Q: The target is catalase from Nitrospinaceae: MELSEEEHRILAELRARDAEVRAHEQAHLAAAGPYANGAPTYEYQTGPDGKQYAVGGEVSIDTSPVPGDPQATARKAQAIKRAALAPRDPSAQDRKVAGQAAQLEAQARQEVQAEKAEEKKEAAESQNNSSPAEAGDASTSNSDSPSESGQDAPFAKRVTDSFKPASIASGNLLDIIS
The starting minibinder is: MSSFADGGGVTLPIYPVDPEEMREYLEDPEIREAFERYLAEQRALGVDDEEEIMRSFFRQSFWLIERRYKRR

This is the structural model for those sequences.
Amino acid sequence: MELSEEEHRILAELRARDAEVRAHEQAHLAAAGPYANGAPTYEYQTGPDGKQYAVGGEVSIDTSPVPGDPQATARKAQAIKRAALAPRDPSAQDRKVAGQAAQLEAQARQEVQAEKAEEKKEAAESQNNSSPAEAGDASTSNSDSPSESGQDAPFAKRVTDSFKPASIASGNLLDIIS
Amino acid sequence: MSSFADGGGVTLPIYPVDPEEMREYLEDPEIREAFERYLAEQRALGVDDEEEIMRSFFRQSFWLIERRYKRR
């Protein structure tokens, strides 16, 4: 198919964006490792050649703490931070997630240090008086999960698969780029 | 906007999802005009949720918006 000069320019930009999006999301995925919640999700536009090109994307990651294991939580939080910042040009949301992961890591490391300090104190006391140390488990386990179901958005009103973004490509936004 | 530690995790999108960031881009009159056209088209198709329409606009169009700013 013979494309106009304008269509060649649009196609070159779509190819460049497709490569950028795929590289961005693959960097997240690779760095997230076991904490990724599946493959990347892509948003597509159809080019003047009739082919689809990725113009947006995202990766979902598991950010929940490891229950009862602050050392594992610290390691996981550090991995999440690296995963969020893995792309060459992290998004604003990536940077926000990295900051939140850093906060979780710090909290988990403080908990690890508190556990180490308590173990050292108990060992010293056992060595001094040889009384049976009863390791008190003072943490209350909280197993209350909120039972929440059926909170889906109004599914019948969402017709996302019928969106045809070709109007964007032919509208004023395309002129902004040209 | 779920907290970071909520179950199900978080997403790492390449496009803006923060409403404040999106509104800042919409301060540009040309981007605002393109959004208003998109909004009217989506409402004509029966899509009423303006916040979702704005999210889909940026999901589809941010690469074009970003290139405009890189040219400056």

A: Every structure and binding change here comes from a computed prediction of the interface, not from measurement.

Q: How does binding shift, if at all, with tryptophan in place of Pro13 and asparagine in place of Arg37 in the binder?

A: It is predicted to shift far downward. Binder Pro13 rests against target Gln93 and hydrogen-bonds through its backbone to target Ser91, while binder Arg37, on a helix, bonds to target Asn172. The mutant has no reliable placement. Tryptophan may crowd the binder's strand, but either change could be responsible.

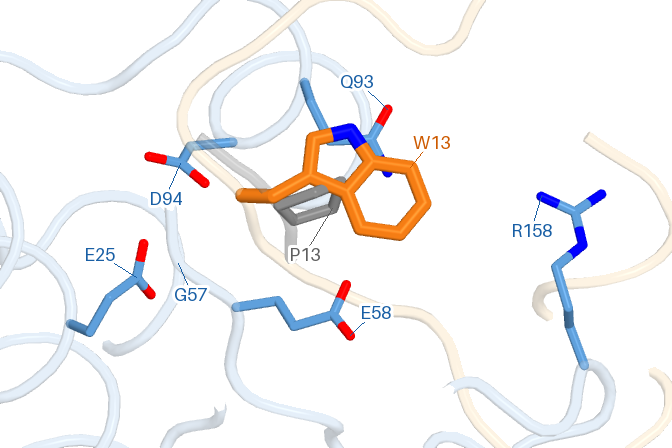
Tryptophan (orange) in place of binder Pro13 (gray), with target residues including Glu58, Gln93 and Asp94 in blue. In every panel, a dashed line is a polar contact in that particular model; only those that persist from model to model count as bonds in the text.

Q: Would glutamine in place of both Phe4 and Leu12, methionine in place of Tyr15 and tryptophan in place of Glu30 disrupt the starting design's binding?

A: Yes, predicted binding is severely disrupted, and the new contacts are uncertain. Binder Phe4 nestles among target Ile80, Val97 and Leu104, and binder Leu12 among target Ile61, Ala84 and Val97. Polar glutamine probably suits neither greasy patch. Methionine also cannot reproduce the tyrosine's hydrogen bond to target Glu58.

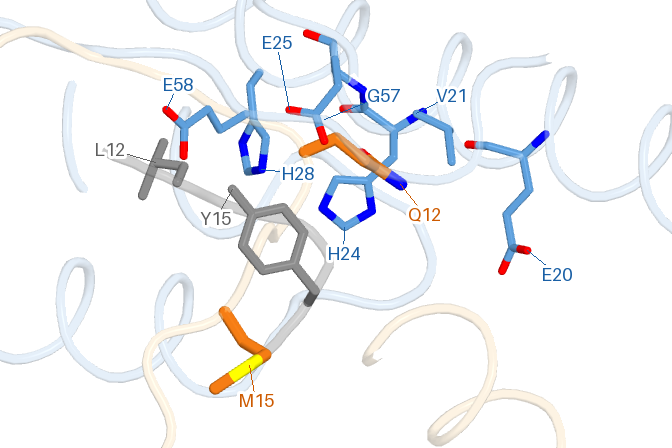
Glutamine in place of binder Leu12 and methionine in place of Tyr15, overlaid on the earlier pose near target His24, His28 and Glu58.

Q: Relative to the incumbent, still the starting design, is a binder with asparagine in place of Phe4 and histidine in place of Pro13 tighter or looser?

A: Far looser, by prediction, with no trustworthy bound structure. Asparagine gives up the first helix's aromatic contact with target Val97 and Leu104, and histidine adds bulk beside target Gln93. Either could plausibly hurt.

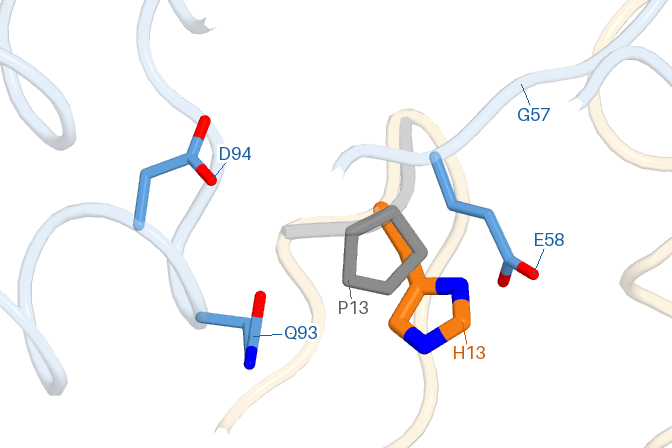
Histidine in place of binder Pro13, near target Gly57, Glu58, Gln93 and Asp94.

Q: Tyrosine in place of Asp6 and glutamate in place of Gln60: good idea or bad idea for the binder?

A: Bad idea as modelled; binding drops. Binder Gln60, on the fourth helix, hydrogen-bonds to target Glu43 and Gln45. Glutamate keeps only the backbone bond to Gln45 and leans on target Ala166, perhaps repelled by Glu43. The tyrosine merely grazes target Gln151, and binder Phe4 loses its backbone bond to target Thr63.

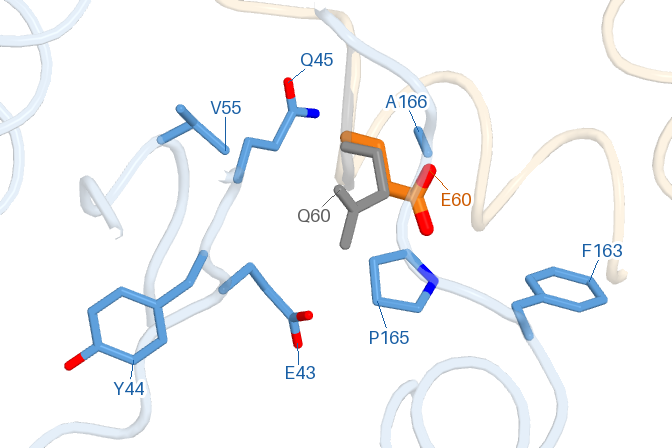
Glutamate in place of binder Gln60, near target Glu43, Gln45 and Ala166.

Q: Is a binder with histidine in place of Gly9 and methionine in place of Ile14 worse than the incumbent?

A: No, it is predicted to bind better, and it becomes the incumbent. The binder resettles so that its Gly8 and His9, at the strand's entrance, make backbone hydrogen bonds to target Thr63. In the loop beyond, binder Met14 keeps isoleucine's contacts with target Val21, His24, Gly56 and Gly57 and also reaches Glu25, perhaps because it is longer and more flexible. Binder Glu66 loses both a salt bridge to target Arg17 and a like-charge approach to target Glu20. Neither change can be credited alone.

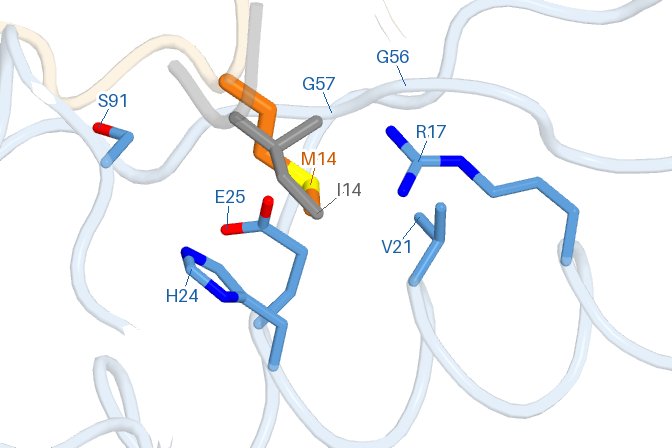
Methionine in place of binder Ile14, near target Val21, His24, Glu25 and Gly57.

Q: From this new incumbent, how does binding shift with asparagine in place of Gly8 and glutamate in place of Leu12?

A: Sharply downward in the prediction, which finds no dependable fit. Glutamate would put a charge into leucine's largely hydrophobic pocket, close to target Asp94, which is probably costly. Asparagine might also strain the binder loop that bonds to target Thr63.

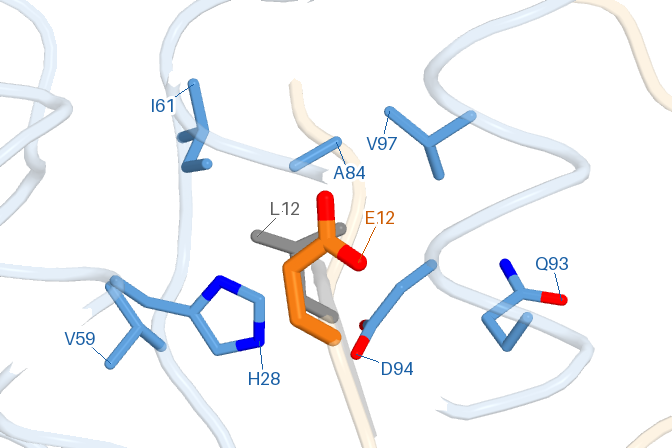
Glutamate in place of binder Leu12, among target His28, Ile61, Ala84, Asp94 and Val97.

Q: Would the binder be disrupted by aspartate in place of Gly8, lysine in place of His9, glutamine in place of Leu12 and isoleucine in place of Arg71?

A: Yes, computed binding suffers badly, and the mutant's position is unresolved. Even an uncharged polar residue may be unwelcome in leucine's pocket. However, the other changes alter residues that bond to target Thr63 and the backbone of target Ile177, so the blame may be shared.

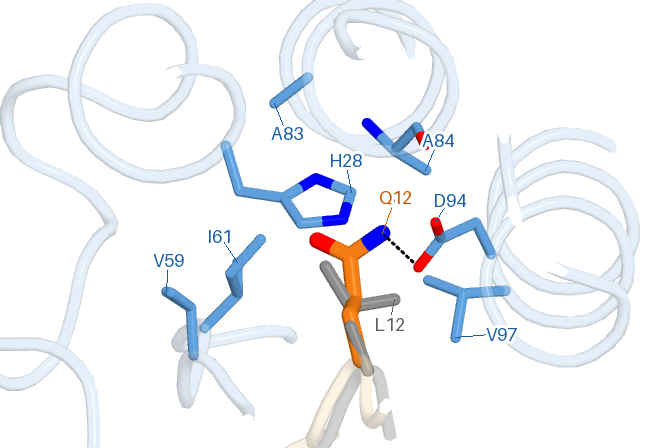
Glutamine in place of binder Leu12, among target His28, Val59, Ile61 and Val97.

Q: Is the binder tighter or looser with lysine in place of Pro16, aspartate in place of Glu41, arginine in place of Glu52 and glycine in place of Arg67?

A: It is expected to be much looser, and no convincing complex emerges. Of these residues, only binder Arg67 has substantial contacts, forming a salt bridge to target Glu13 and lying against target Ile177. Glycine removes that side chain and may weaken the fourth helix, though the other changes could affect the fold.

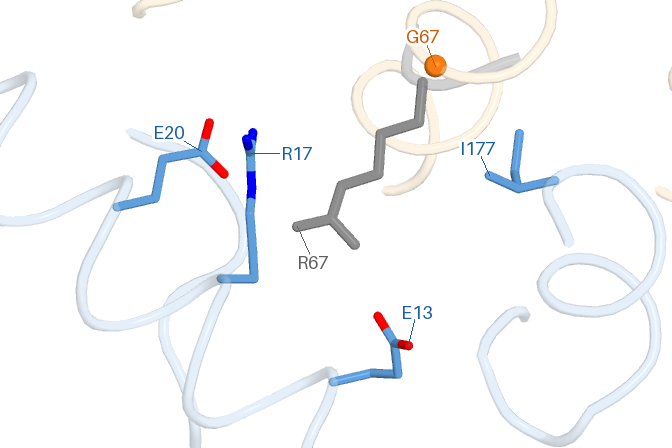
Glycine in place of binder Arg67, overlaid on the earlier pose near target Glu13 and Ile177.

Q: Threonine in place of Pro13, tyrosine in place of both Met14 and Trp63, and histidine in place of Arg59: good or bad for the binder?

A: Bad; predicted binding drops steeply, leaving no credible new contacts to inspect. Histidine is unlikely to preserve binder Arg59's salt bridge to target Glu43. Tyrosine may cover target Leu14, Arg17 and Val55 less fully than tryptophan, and fit beside target Val21 less easily than methionine.

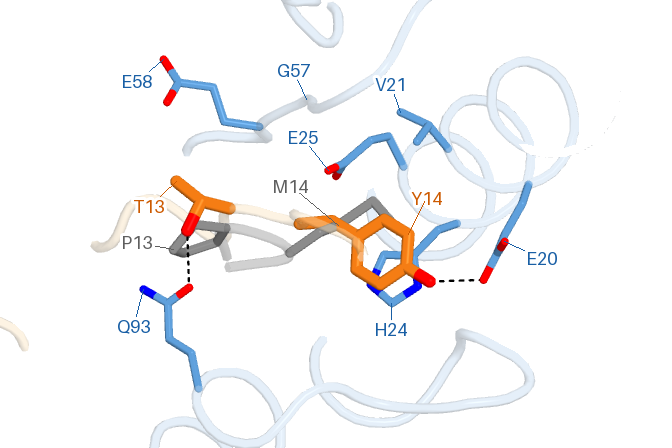
Tyrosine in place of binder Met14 and threonine in place of Pro13, near target Val21, His24, Glu58 and Gln93.

Q: Is the binder worse with isoleucine in place of Ala5, methionine in place of Glu52, lysine in place of Arg59 and valine in place of Ser61?

A: Yes, it is modelled as worse. Binder Ile5 gains contact with target Leu104, but the binder moves, and its Lys59 touches target Glu43 without arginine's salt bridge. Binder position 61 trades target Ile168 for Phe163, while position 52 stays clear of the target. The lost bridge may outweigh the added hydrophobic contact.

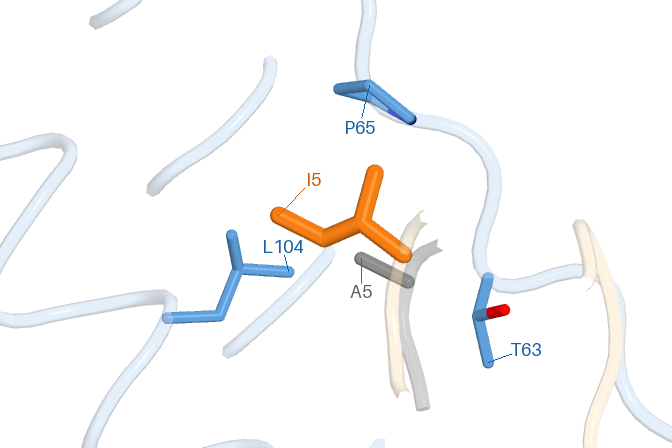
Isoleucine in place of binder Ala5, near target Thr63, Pro65 and Leu104.

Q: Does binding shift with glycine in place of Ala34 and arginine in place of Ser56 in the binder?

A: It hardly shifts in the prediction, so the incumbent stays. Binder Arg56 forms a salt bridge to target Asp161 where serine has no lasting contact, and binder position 34 remains peripheral. Meanwhile, binder Gln60 loses its hydrogen bond to target Glu43 and binder Ser61 leaves target Ile168, so gains and losses may cancel.

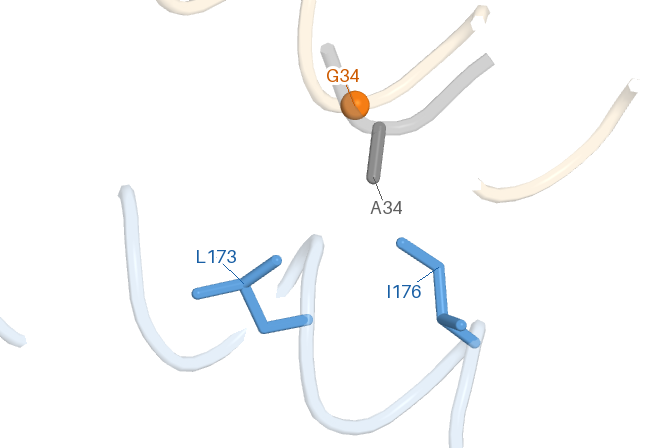
Glycine in place of binder Ala34, near target Leu173 and Ile176.

Q: Would tyrosine in place of Leu64 and histidine in place of Arg71 disrupt the binder's hold?

A: Yes, predicted binding weakens. Binder Leu64 sits against target Leu174 and Ile177, and binder Arg71 bonds to the latter's backbone. Neither replacement keeps a stable contact. The binder also repositions, losing its Gln60 bond to target Glu43 and its Arg67 bridge to target Glu13, which suggests a less well seated fourth helix.

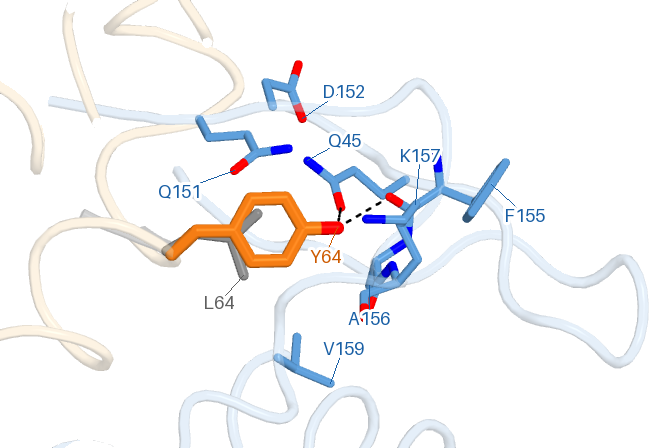
Tyrosine in place of binder Leu64, with the old binder overlaid on the new pose, near target Gln45, Phe155 and Val159.

Q: Is a binder with tyrosine in place of Phe57 and arginine in place of Lys70 tighter or looser than the incumbent?

A: Neither; computed affinity is about the same, and the changes are not kept. Arginine preserves lysine's salt bridge to target Asp89, so either positive residue seems to serve. Tyrosine gives up phenylalanine's contact with target Ile168 and only brushes Ile176, while binder Arg37 gains a possibly compensating bridge to target Asp175.

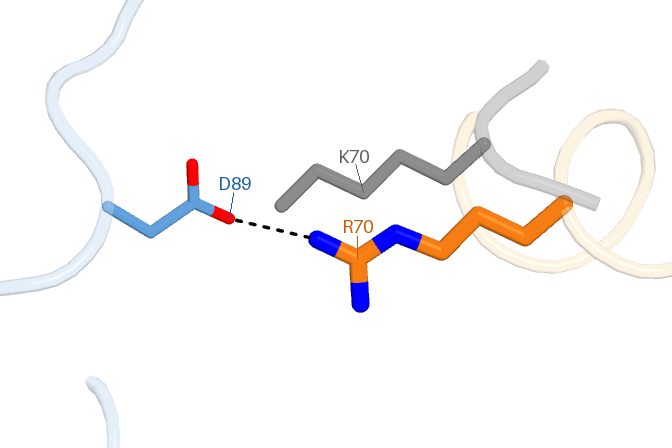
Arginine in place of binder Lys70, beside target Asp89.

Q: Glycine in place of Pro13 and lysine in place of Tyr15: good idea or bad idea for the binder?

A: Bad idea; modelled binding falls a long way. Binder Gly13 adds a backbone bond to target Asp94 but loses proline's contact with target Gln93, and binder Lys15 replaces a hydrogen bond to target Glu58 with a salt bridge. These contacts don't explain so large a drop. Glycine's flexibility or the missing aromatic ring might contribute.

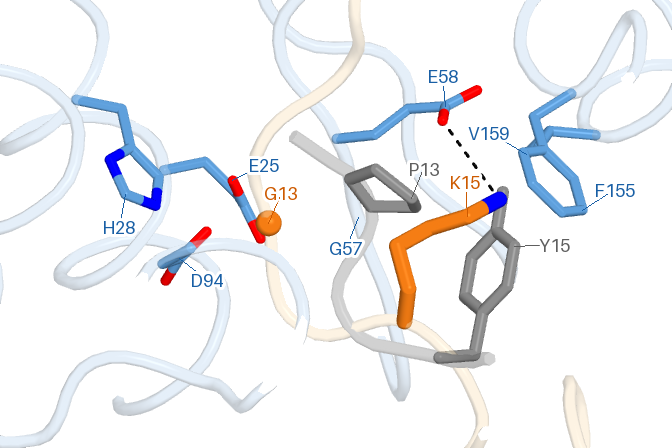
Glycine in place of binder Pro13 and lysine in place of Tyr15, near target Gly57, Glu58 and Asp94.

Q: Is the binder worse with glutamate in place of Asp6, alanine in place of Pro13, isoleucine in place of Val17 and asparagine in place of Ser61?

A: No, this mutant is predicted to bind better, and it becomes the incumbent. Binder Ala13 keeps the backbone bond to target Ser91, adds one to Asp94 and touches Glu58. Unlike proline, alanine has a backbone NH to donate, but the glycine mutant gains the same bond, so that alone cannot explain the result.

In the following loop, binder Ile17 meets target Gln93 more fully than valine, and binder Tyr15 settles onto target Gly56 and Gly57. Binder Glu6 and Asn61 make little or no contact. No change is isolated as the cause.

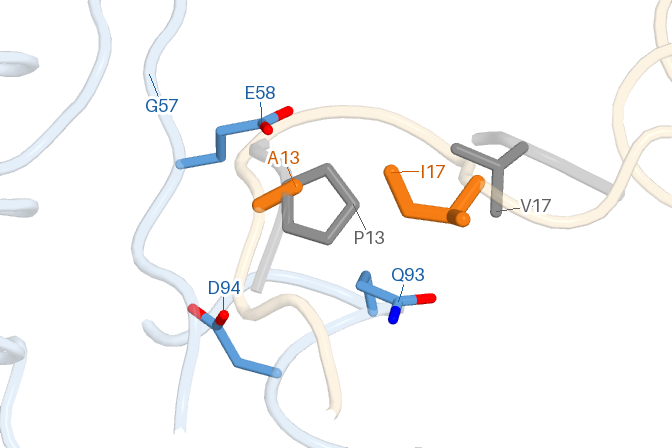
Alanine in place of binder Pro13 and isoleucine in place of Val17, near target Glu58, Gln93 and Asp94.

Q: Which design is best overall?

A: This incumbent, predicted to bind far better than the start. It carries Glu6, His9, Ala13, Met14, Ile17 and Asn61: MSSFAEGGHVTLAMYPIDPEEMREYLEDPEIREAFERYLAEQRALGVDDEEEIMRSFFRQNFWLIERRYKRR

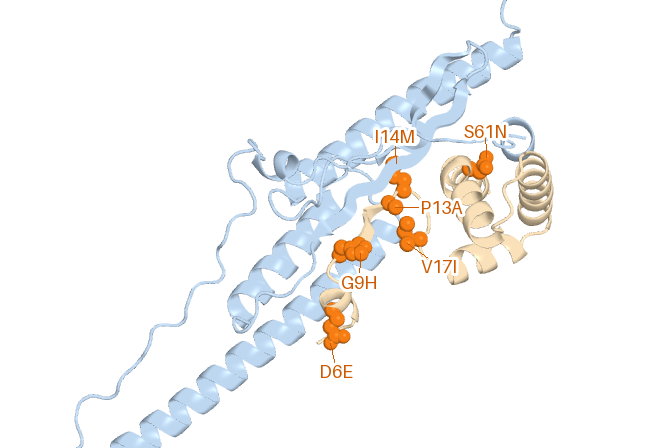
The whole final complex, with the target pale blue, the binder pale orange and side chains that differ from the start as orange spheres.

Q: What does this target want from a binder?

A: The predictions favor an extended stretch, binder positions 8 to 14, pairing backbone to backbone with target Gly57, Val59, Ile61 and Thr63. Hydrophobic binder Phe4 and Leu12 appear to anchor it around target Val97. The best design follows these with a small alanine at 13, a flexible methionine at 14, a hydrogen-bonding aromatic at 15 and an aliphatic residue at 17.

On the binder's fourth helix, they favor hydrophobic Trp63 and Leu64, a neutral amide at 60, and positive side chains at 59, 67 and 70, facing target Glu43, Glu13 and Asp89 respectively. Arginine seems preferable at 59, while 70 accepts arginine or lysine.

They disfavor binders with polar residues at 4 or 12, bulky residues or glycine at 13, negative charge at 60, tyrosine at 64 or glycine at 67. Every mutant combines changes, so each of these preferences remains an inference.